Client: A tyrosine on an exposed helix of our target is the landmark I start from: large, aromatic, and with oily residues on the same helix and on nearby strands. The target is PyrR, the bifunctional pyr operon transcriptional regulator/uracil phosphoribosyltransferase, from Betaproteobacteria, and the binder is a nanobody.
The target sequence is: MTGNGEQGKAKAAGAAGHLMLDAEALYRELVQGVAALLGPASRLVGITSGGAWLAETRLPFDVNAAQVIVLDDVLYTGRTIRAVVNELFDYGRPASVKLAVLVDRGGRELPIQADFAAARVSVAASQSLALERDAAGAFAFELRARP
The starting nanobody is: QVQLVESGGGSVQAGGSLRLSCAASGNTSYIIAYGWFRQAPGKEREGVAALNSYSGSTYYADSVKGRFTVSLDNAKNTVYLQMNSLKPEDTALYYCAALELVFSFGGSTFRSKMYWGQGTQVTVSA

This is the structural model for those sequences.
Amino acid sequence: MTGNGEQGKAKAAGAAGHLMLDAEALYRELVQGVAALLGPASRLVGITSGGAWLAETRLPFDVNAAQVIVLDDVLYTGRTIRAVVNELFDYGRPASVKLAVLVDRGGRELPIQADFAAARVSVAASQSLALERDAAGAFAFELRARP
Amino acid sequence: QVQLVESGGGSVQAGGSLRLSCAASGNTSYIIAYGWFRQAPGKEREGVAALNSYSGSTYYADSVKGRFTVSLDNAKNTVYLQMNSLKPEDTALYYCAALELVFSFGGSTFRSKMYWGQGTQVTVSA
């Protein structure tokens, strides 16, 4: 970043299982990245853990065509995103579909990429990565071994 | 959370001008856009103007293009709507809105949330 960049993000303390990412700083980066993708026809759609969940979000004025921006916390194989895109086209006829994520963890099994990722990390296939809220309500990433 | 307070409404003759203000307070770090909406009696609320809080790009409803200008003063966290060449059909309750990117707990991921002010009345007489 230029001389005023703030990419030296504070990280969670080095307890076992914690990823060295400042989730709050990455959240702010995602806001900026989504804002850069945003246009007058944009609609923001979140993904739930139980499958595709579509929330219609509109900019403050009426637009005729939709440029959908799908939001997710972690991009892994791409299979969930493919399912969401498939379902989106069952609901309507978007002009485009873009993807913005907090973290791209690698391990892609399909030719799918995010238009914006706040961070890129490598996570072993034997591990899972989840965004959680701690007891104080702050965001944290949890890195766990899979059974 | 974000609070929005509008001011600057009032009565004016057709052809006149008014400037609306919307002061934003609270944590505005996650606001990606600001906008102005209006609602006339018996009609649905409609978007009037919007501003991308990062790029500064502006967007207008066709009915107000060339007459209205939206702007943002980052130092004051205040959004403005300059309304020129006002017409009786511009009479409405005008609302400021802010679009926030939010993480929702409870099995959801990121979503958007719209914050609304309480509105300020604009009345344009013939």
């Amino acid at each position: 970043m230029t001389g005023n960049g703030e990419q030296g993000k504070a990280k969670a303390a080095g307890a076992a299982g914690h990823l060295m990412l400042d989730a709050e700083a990455l959240y702010r980066e995602l806001v900026q990245g989504v804002a850069a993708l945003l246009g007058p026809a944009s609609r923001l759609v979140g993904i739930t853990s139980g499958g595709a969940w579509l929330a219609e979000t509109r900019l403050p004025f009426d637009v005729n065509a939709a440029q959908v921006i799908v939001l997710d916390d972690v991009l892994y194989t791409g299979r969930t995103i493919r399912a969401v895109v498939n379902e989106l086209f069952d609901y309507g006829r978007p002009a485009s579909v873009k993807l913005a994520v907090l973290v791209d963890r690698g391990g892609r099994e399909l030719p799918i990429q995010a238009d914006f990722a706040a961070a890129r990390v490598s996570v072993a296939a034997s591990q899972s990565l989840a965004l959680e809220r701690d007891a104080a309500g702050a965001f944290a990433f949890e890195l766990r071994a899979r059974p | 959370q974000v609070q929005l307070v509008e001011s600057g409404g009032g009565s004016v003759q057709a052809g006149g001008s008014l400037r609306l203000s919307c002061a934003a307070s609270g944590n505005t770090s996650y606001i990606i856009a600001y906008g102005w909406f209006r609602q006339a009696p018996g009609k649905e609320r409609e978007g009037v103007a919007a501003l991308n809080s990062y790029s500064g790009s502006t967007y207008y409803a066709d009915s107000v293009k060339g007459r209205f200008t939206v702007s943002l003063d980052n130092a004051k966290n205040t959004v403005y709507l300059q309304m020129n060449s006002l017409k009786p059909e511009d009479t409405a309750l005008y609302y400021c809105a802010a679009l926030e990117l939010v993480f929702s707990f409870g099995g959801s991921t990121f979503r958007s949330k719209m914050y609304w002010g309480q509105g300020t009345q604009v009345t344009v007489s013939a």
What does the nanobody place around that tyrosine?

Consultant: Both the structures and the outcomes here are computed, not measured, so read every statement about binding as a forecast from models. Residues are numbered sequentially along each chain. The tyrosine is target Y27. Binder Y30 in CDR1 and binder L101, F103 and F110 in CDR3 all pack against it in the starting model, and the backbones of L101 and F103 also hydrogen-bond to it. CDR2 sits further along, near target V31, Q32, A35 and P40.

Client: Take the first variant, Y54T/Y59L/F105Y/F110A. It changes two CDR2 and two CDR3 positions. How does it fare?

Consultant: It is predicted to be severely damaging, so the starting design remains the current lead. Before the change, binder F110 reaches target Y27, L30, L71, D73, L102 and L131, while Y54 lies on V31, Q32 and A35, Y59 on P40, and F105 on E132 and R133. The variant has no dependable modelled placement, so its new contacts can't be read. Cutting F110 down to alanine removes a large aromatic group and may well contribute, but four mutations arrive together and none can be blamed alone.

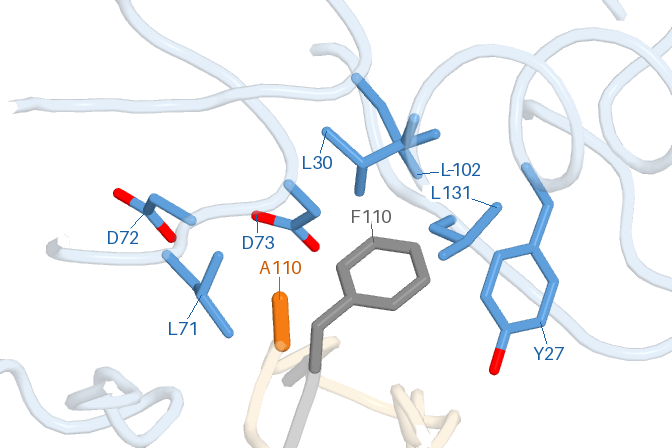
F110A in close-up, with the old side chain in gray, the new one in orange and target residues Y27, L30, L71, D72, D73, L102 and L131 in blue. Throughout, dashed lines are the polar contacts of just the one model drawn; the discussion ignores those that don't recur across predictions.

Client: What about Y54V by itself, in CDR2?

Consultant: This one ranks higher than the starting design and becomes the current lead. Binder Y54 packs against target V31, Q32 and A35; V54 keeps Q32 and A35 but gives up V31. The contact list therefore shows a loss, not a gain, and doesn't explain the improvement. A tentative inference is that a smaller, still oily side chain suits this stretch of helix better than a bulky tyrosine.

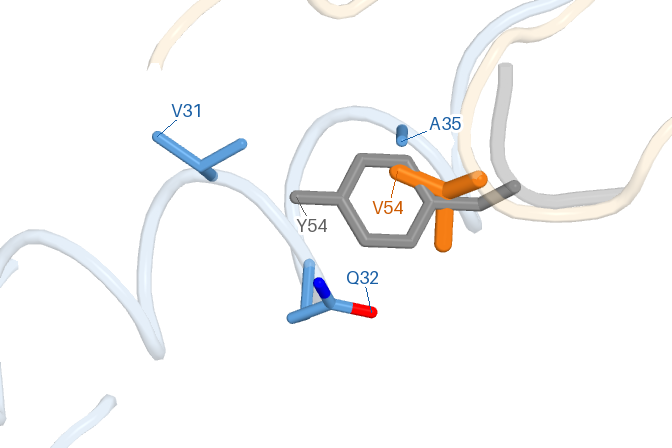
Y54V in close-up, with target residues V31, Q32 and A35.

Client: Next is Y30V/V54L/Y59P/S112N, which touches CDR1, CDR2 and CDR3 together.

Consultant: Predicted binding is strongly diminished, and the Y54V design stays in front. In that lead, binder Y30 packs on target Y27 and V31, V54 on Q32 and A35, Y59 on P40, and S112 on L44. The model doesn't settle on a trustworthy position for the variant. Y30V and Y59P both discard an aromatic ring, which could weaken those contacts, but the result belongs to the group and doesn't show which mutation does the harm.

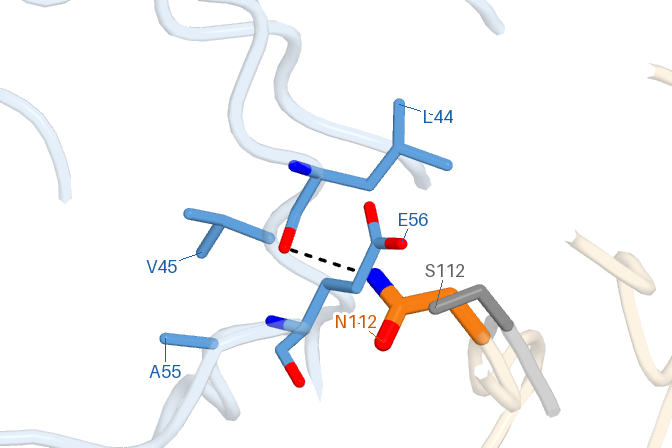
S112N in close-up, with target residues L44, V45, A55 and E56.

Client: Then I32L in CDR1, an exchange between two oily side chains of similar size.

Consultant: It is predicted to be advantageous, and the current lead now carries Y54V and I32L. Binder I32 sits against target V31, A35 and L38. L32 holds V31 and A35, and trades L38 for V34. Both residues are equally at home on an oily surface, so the likely difference is shape: leucine's branching seems to fit this helix face a little better.

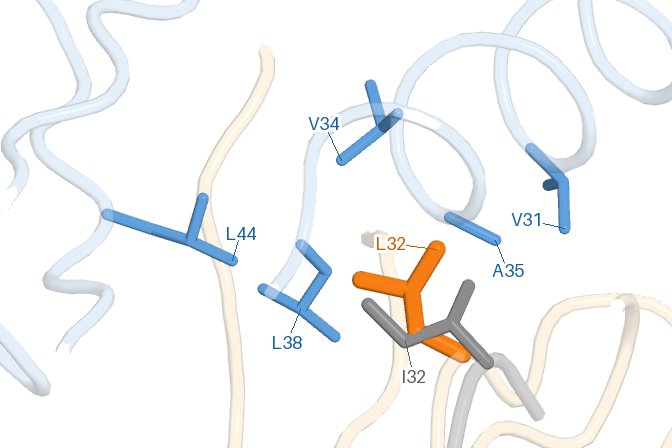
I32L in close-up, with target residues V31, V34, A35, L38 and L44.

Client: And if that same position becomes threonine, as L32T?

Consultant: L32T is predicted to be highly damaging, and the lead keeps its leucine. Binder L32 packs on target V31, V34 and A35, all nonpolar, whereas the threonine variant yields no reliable pose. Threonine is smaller and carries a polar hydroxyl, a poor match for such a surface. Because this is a single mutation, the loss can be assigned to position 32.

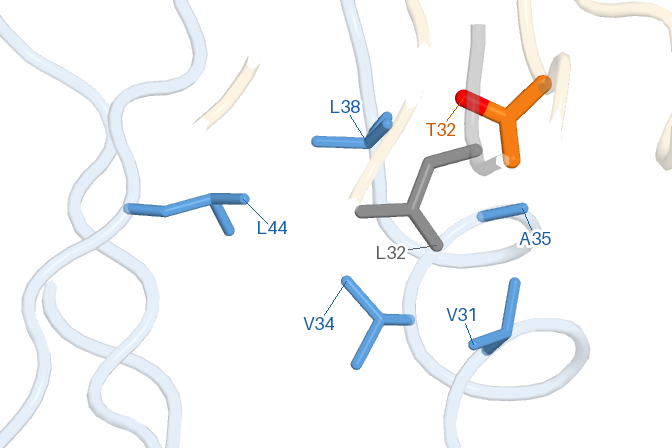
L32T in close-up, with target residues V31, V34, A35, L38 and L44.

Client: F105W swaps one CDR3 aromatic for a larger one. What do the predictions say?

Consultant: It is predicted to be tolerated, with no real change in rank, so F105 stays. In the current lead, binder F105 packs on target E132, R133 and F139, and W105 touches the same three. Presumably a flat aromatic group is what matters here, and the extra size of tryptophan adds nothing visible.

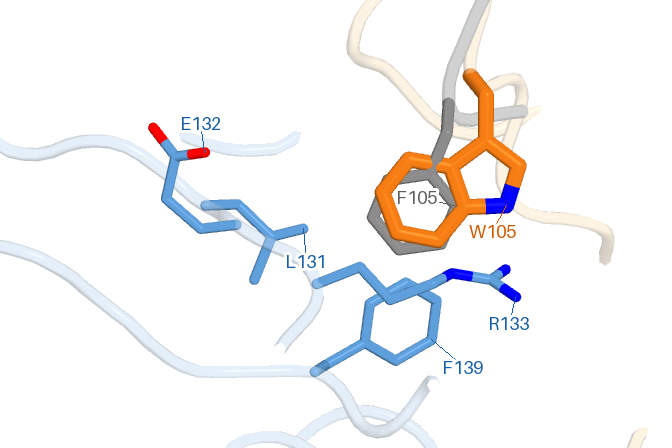
F105W in close-up, with target residues L131, E132, R133 and F139.

Client: Y59F, in CDR2, only removes a hydroxyl.

Consultant: The variant comes out level with the current lead, which is left unchanged. Binder Y59 rests on target P40, and so does F59. The inference is that the ring supplies the useful contact and the hydroxyl is dispensable.

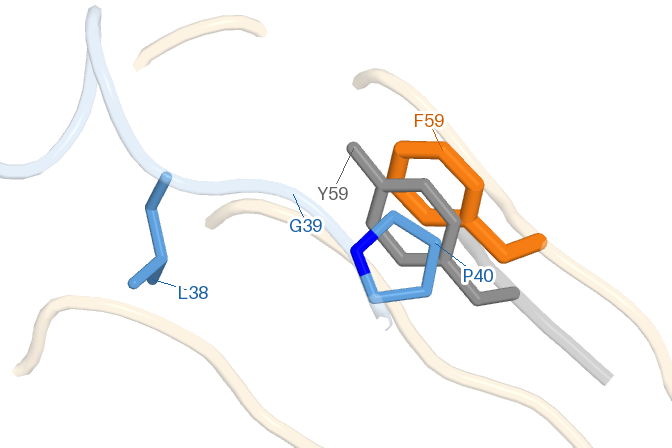
Y59F in close-up, with target residues L38, G39 and P40.

Client: What happens with I31G, next door to L32 in CDR1?

Consultant: It ranks far lower, and I31 is retained. The contacts don't account for that: binder I31 only grazes target V31, and G31 does the same. Glycine has no side chain and makes a loop more flexible, so the harm may come from within CDR1 and not from a lost target contact, though the model doesn't prove it.

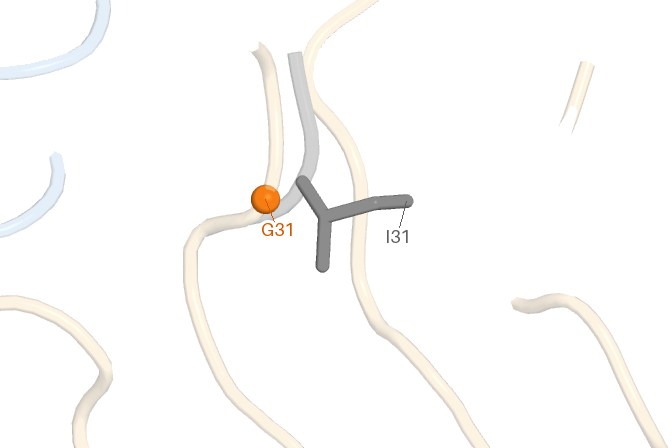
I31G in close-up, with no target residue near enough to be drawn.

Client: Now a CDR3 group: V102I/G107R/S108R/S112D, which brings in two positive charges and one negative.

Consultant: The group is predicted to boost binding and is carried forward whole into the current lead. The clearest new contact is at binder R108: serine there merely brushes target D73, while arginine packs on D73 and L131 and forms a salt bridge with D73. Opposite charges make that a plausible contributor.

The others change less, or give something up. G107 loses a backbone-to-backbone hydrogen bond with target S49, and R107 makes only slight contact there. I102 still skims Y27, and D112 still packs on L44. Elsewhere, binder Y30 gains R28 but drops a hydrogen bond to E24; L101 gains V34 but no longer packs on Y27 or L71; F103 gains D73. No single mutation is tested alone, so the credit is shared.

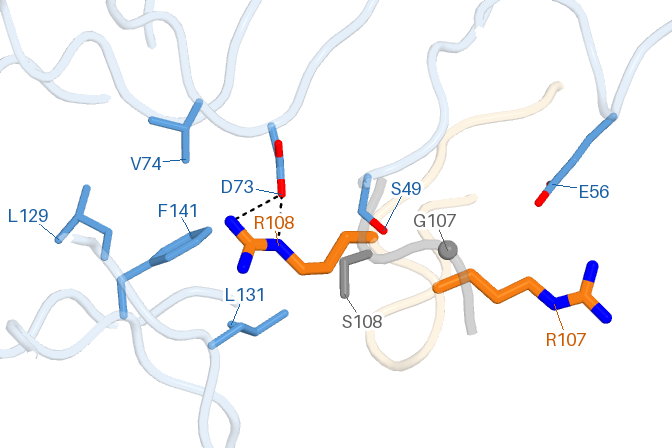
S108R and G107R in close-up, with target residues S49, E56, D73, V74, L129, L131 and F141.

Client: On top of that, Y30I/L32H/I102M/F105S.

Consultant: This variant is predicted to be badly damaging, and the current lead stands. Binder Y30 packs on target Y27, R28 and V31; L32 on V31, V34 and A35; and F105, in this lead, on A23, E24, Y27, L131 and F139. I102 has only a glancing touch on Y27. No convincing pose emerges for the variant. Putting polar histidine at position 32 and small, polar serine at 105 suits neither oily surroundings nor aromatic packing, but the four effects can't be separated.

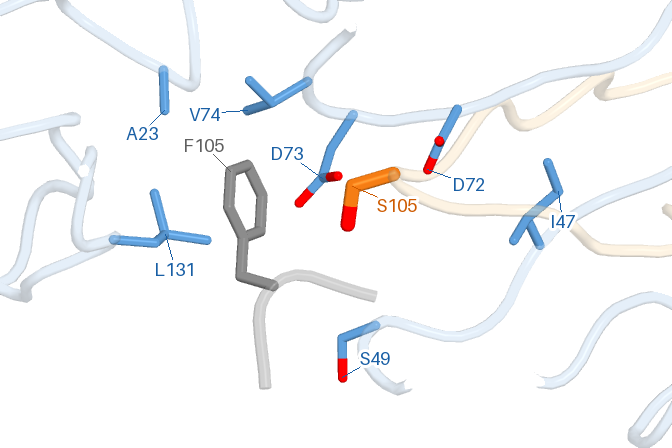
F105S laid onto the earlier design's pose, with target residues A23, I47, S49, D72, D73, V74 and L131.

Client: And L32H/N52T/Y59W/R108H?

Consultant: Again the variant falls far below the current lead, which is kept. What is at stake is L32's packing on target V31, V34 and A35, the hydrogen bond from N52's side chain to the backbone of A35, Y59's contact with P40, and R108's salt bridge with D73. The model offers no credible replacement for any of them. Histidine is usually less positively charged than arginine, so R108H could weaken the pairing with D73, but L32H is present too and the blame stays shared.

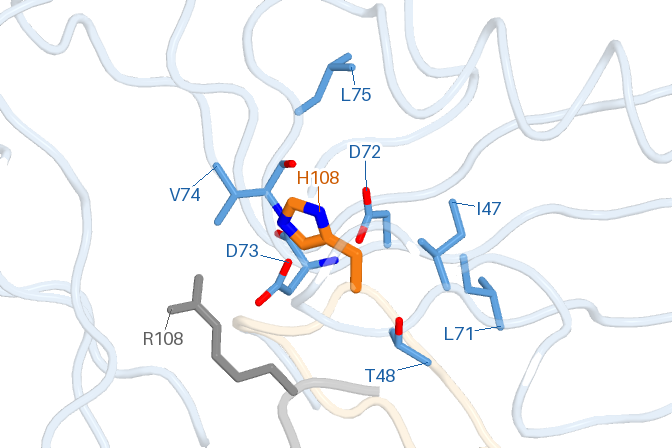
R108H laid onto the earlier design's pose, with target residues I47, T48, L71, D72, D73, V74 and L75.

Client: S29L puts an oily side chain at the edge of CDR1. Does it matter?

Consultant: Hardly: it is predicted to be neutral, and S29 remains. Binder S29 lightly touches target V31, and L29 lightly touches R28 and V31. The added bulk finds no firm packing, which fits the flat result.

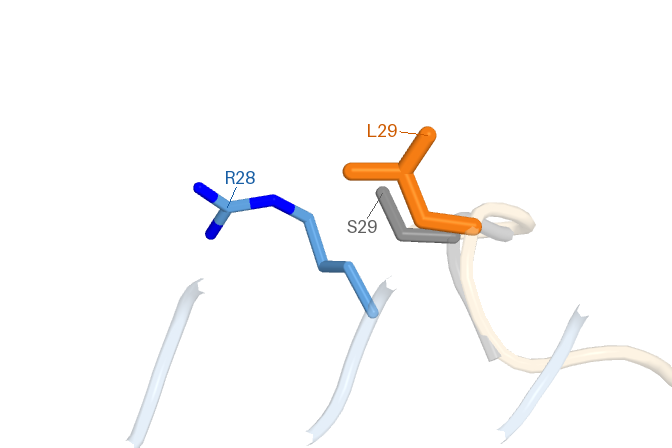
S29L in close-up, with target residue R28.

Client: S53A, in CDR2?

Consultant: No meaningful shift is predicted, so the lead keeps serine. Neither S53 nor A53 has a lasting contact with the target, so losing a hydroxyl here costs nothing visible.

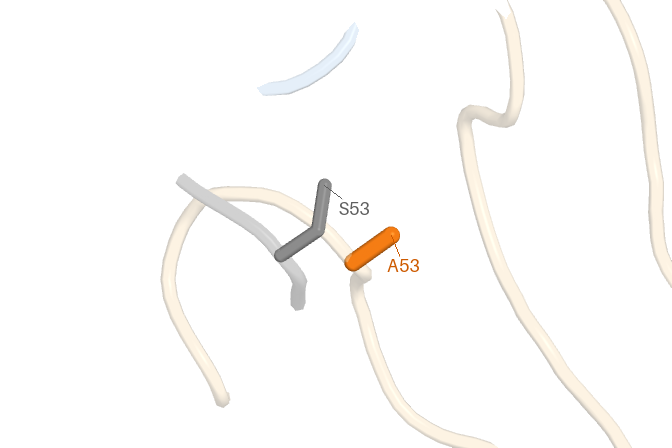
S53A in close-up, with no target residue near enough to be drawn.

Client: S57D adds a negative charge, also in CDR2.

Consultant: That is tolerated in the predictions, without any advantage, and S57 stays. Neither version makes a steady contact with the target, so the charge seems to have no close partner.

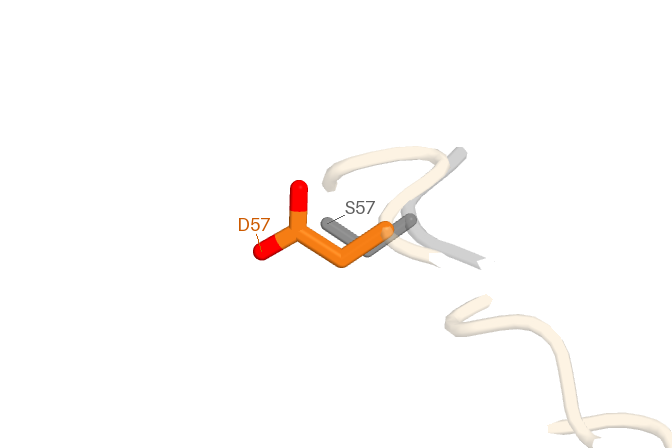
S57D in close-up, with no target residue near enough to be drawn.

Client: And S55T, one CDR2 position past V54?

Consultant: It ranks alongside the current lead and doesn't replace it. S55 has no stable target contact; T55 just reaches A35 and A36. One extra methyl group apparently gives too little contact to count.

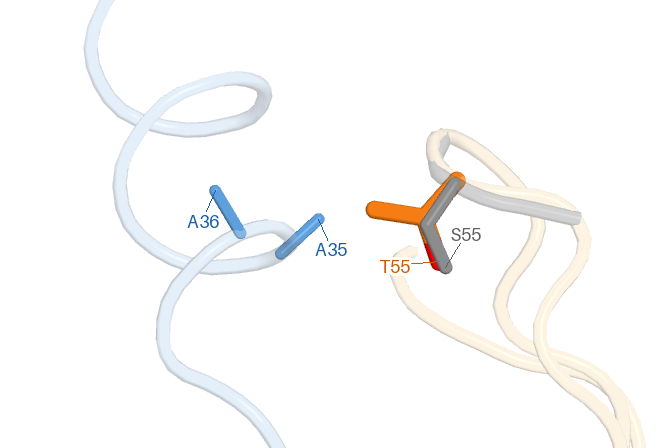
S55T in close-up, with target residues A35 and A36.

Client: So which design finishes on top?

Consultant: The one carrying Y54V, I32L and V102I/G107R/S108R/S112D. It is predicted to rank far above the starting nanobody, with a confidently modelled interface.
The final sequence is: QVQLVESGGGSVQAGGSLRLSCAASGNTSYILAYGWFRQAPGKEREGVAALNSVSGSTYYADSVKGRFTVSLDNAKNTVYLQMNSLKPEDTALYYCAALELIFSFGRRTFRDKMYWGQGTQVTVSA

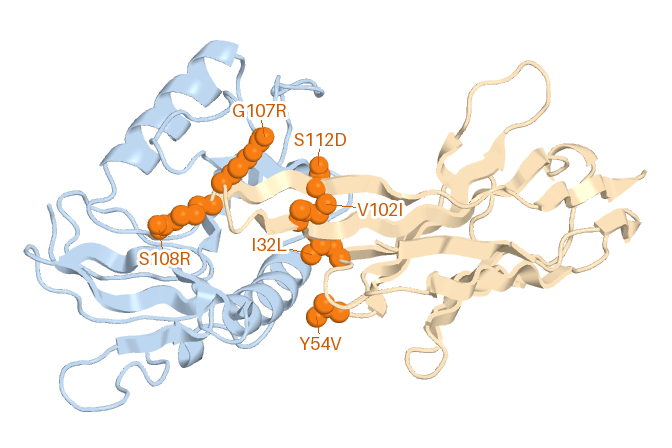
The whole final complex, with the target in pale blue, the binder in pale orange and the side chains that differ from the start as orange spheres.

Client: What does this target want from a binder?

Consultant: The predictions favor an oily, well-shaped side chain at binder position 32, against target V31, V34 and A35. Leucine does best, isoleucine serves, and threonine alone is damaging; histidine appears only in failing groups. At 54, valine beats tyrosine, while threonine and leucine remain unresolved because they were tried only in groups.

Around target Y27, keep the aromatics. F105 can become tryptophan without loss, and Y59, over P40, can become phenylalanine. Replacing Y30 or F110 with smaller nonaromatic residues occurs only in failing groups, so caution is sensible but the individual cost is unknown. N52 is worth keeping for its hydrogen bond to A35, with the same doubt.

Near target D73, a positive charge at 108 looks useful, though arginine's benefit there is never isolated. Avoid glycine at 31, even though that residue scarcely meets the target. Positions 29, 53, 55 and 57 offer little: the mutations tried there are predicted to change almost nothing.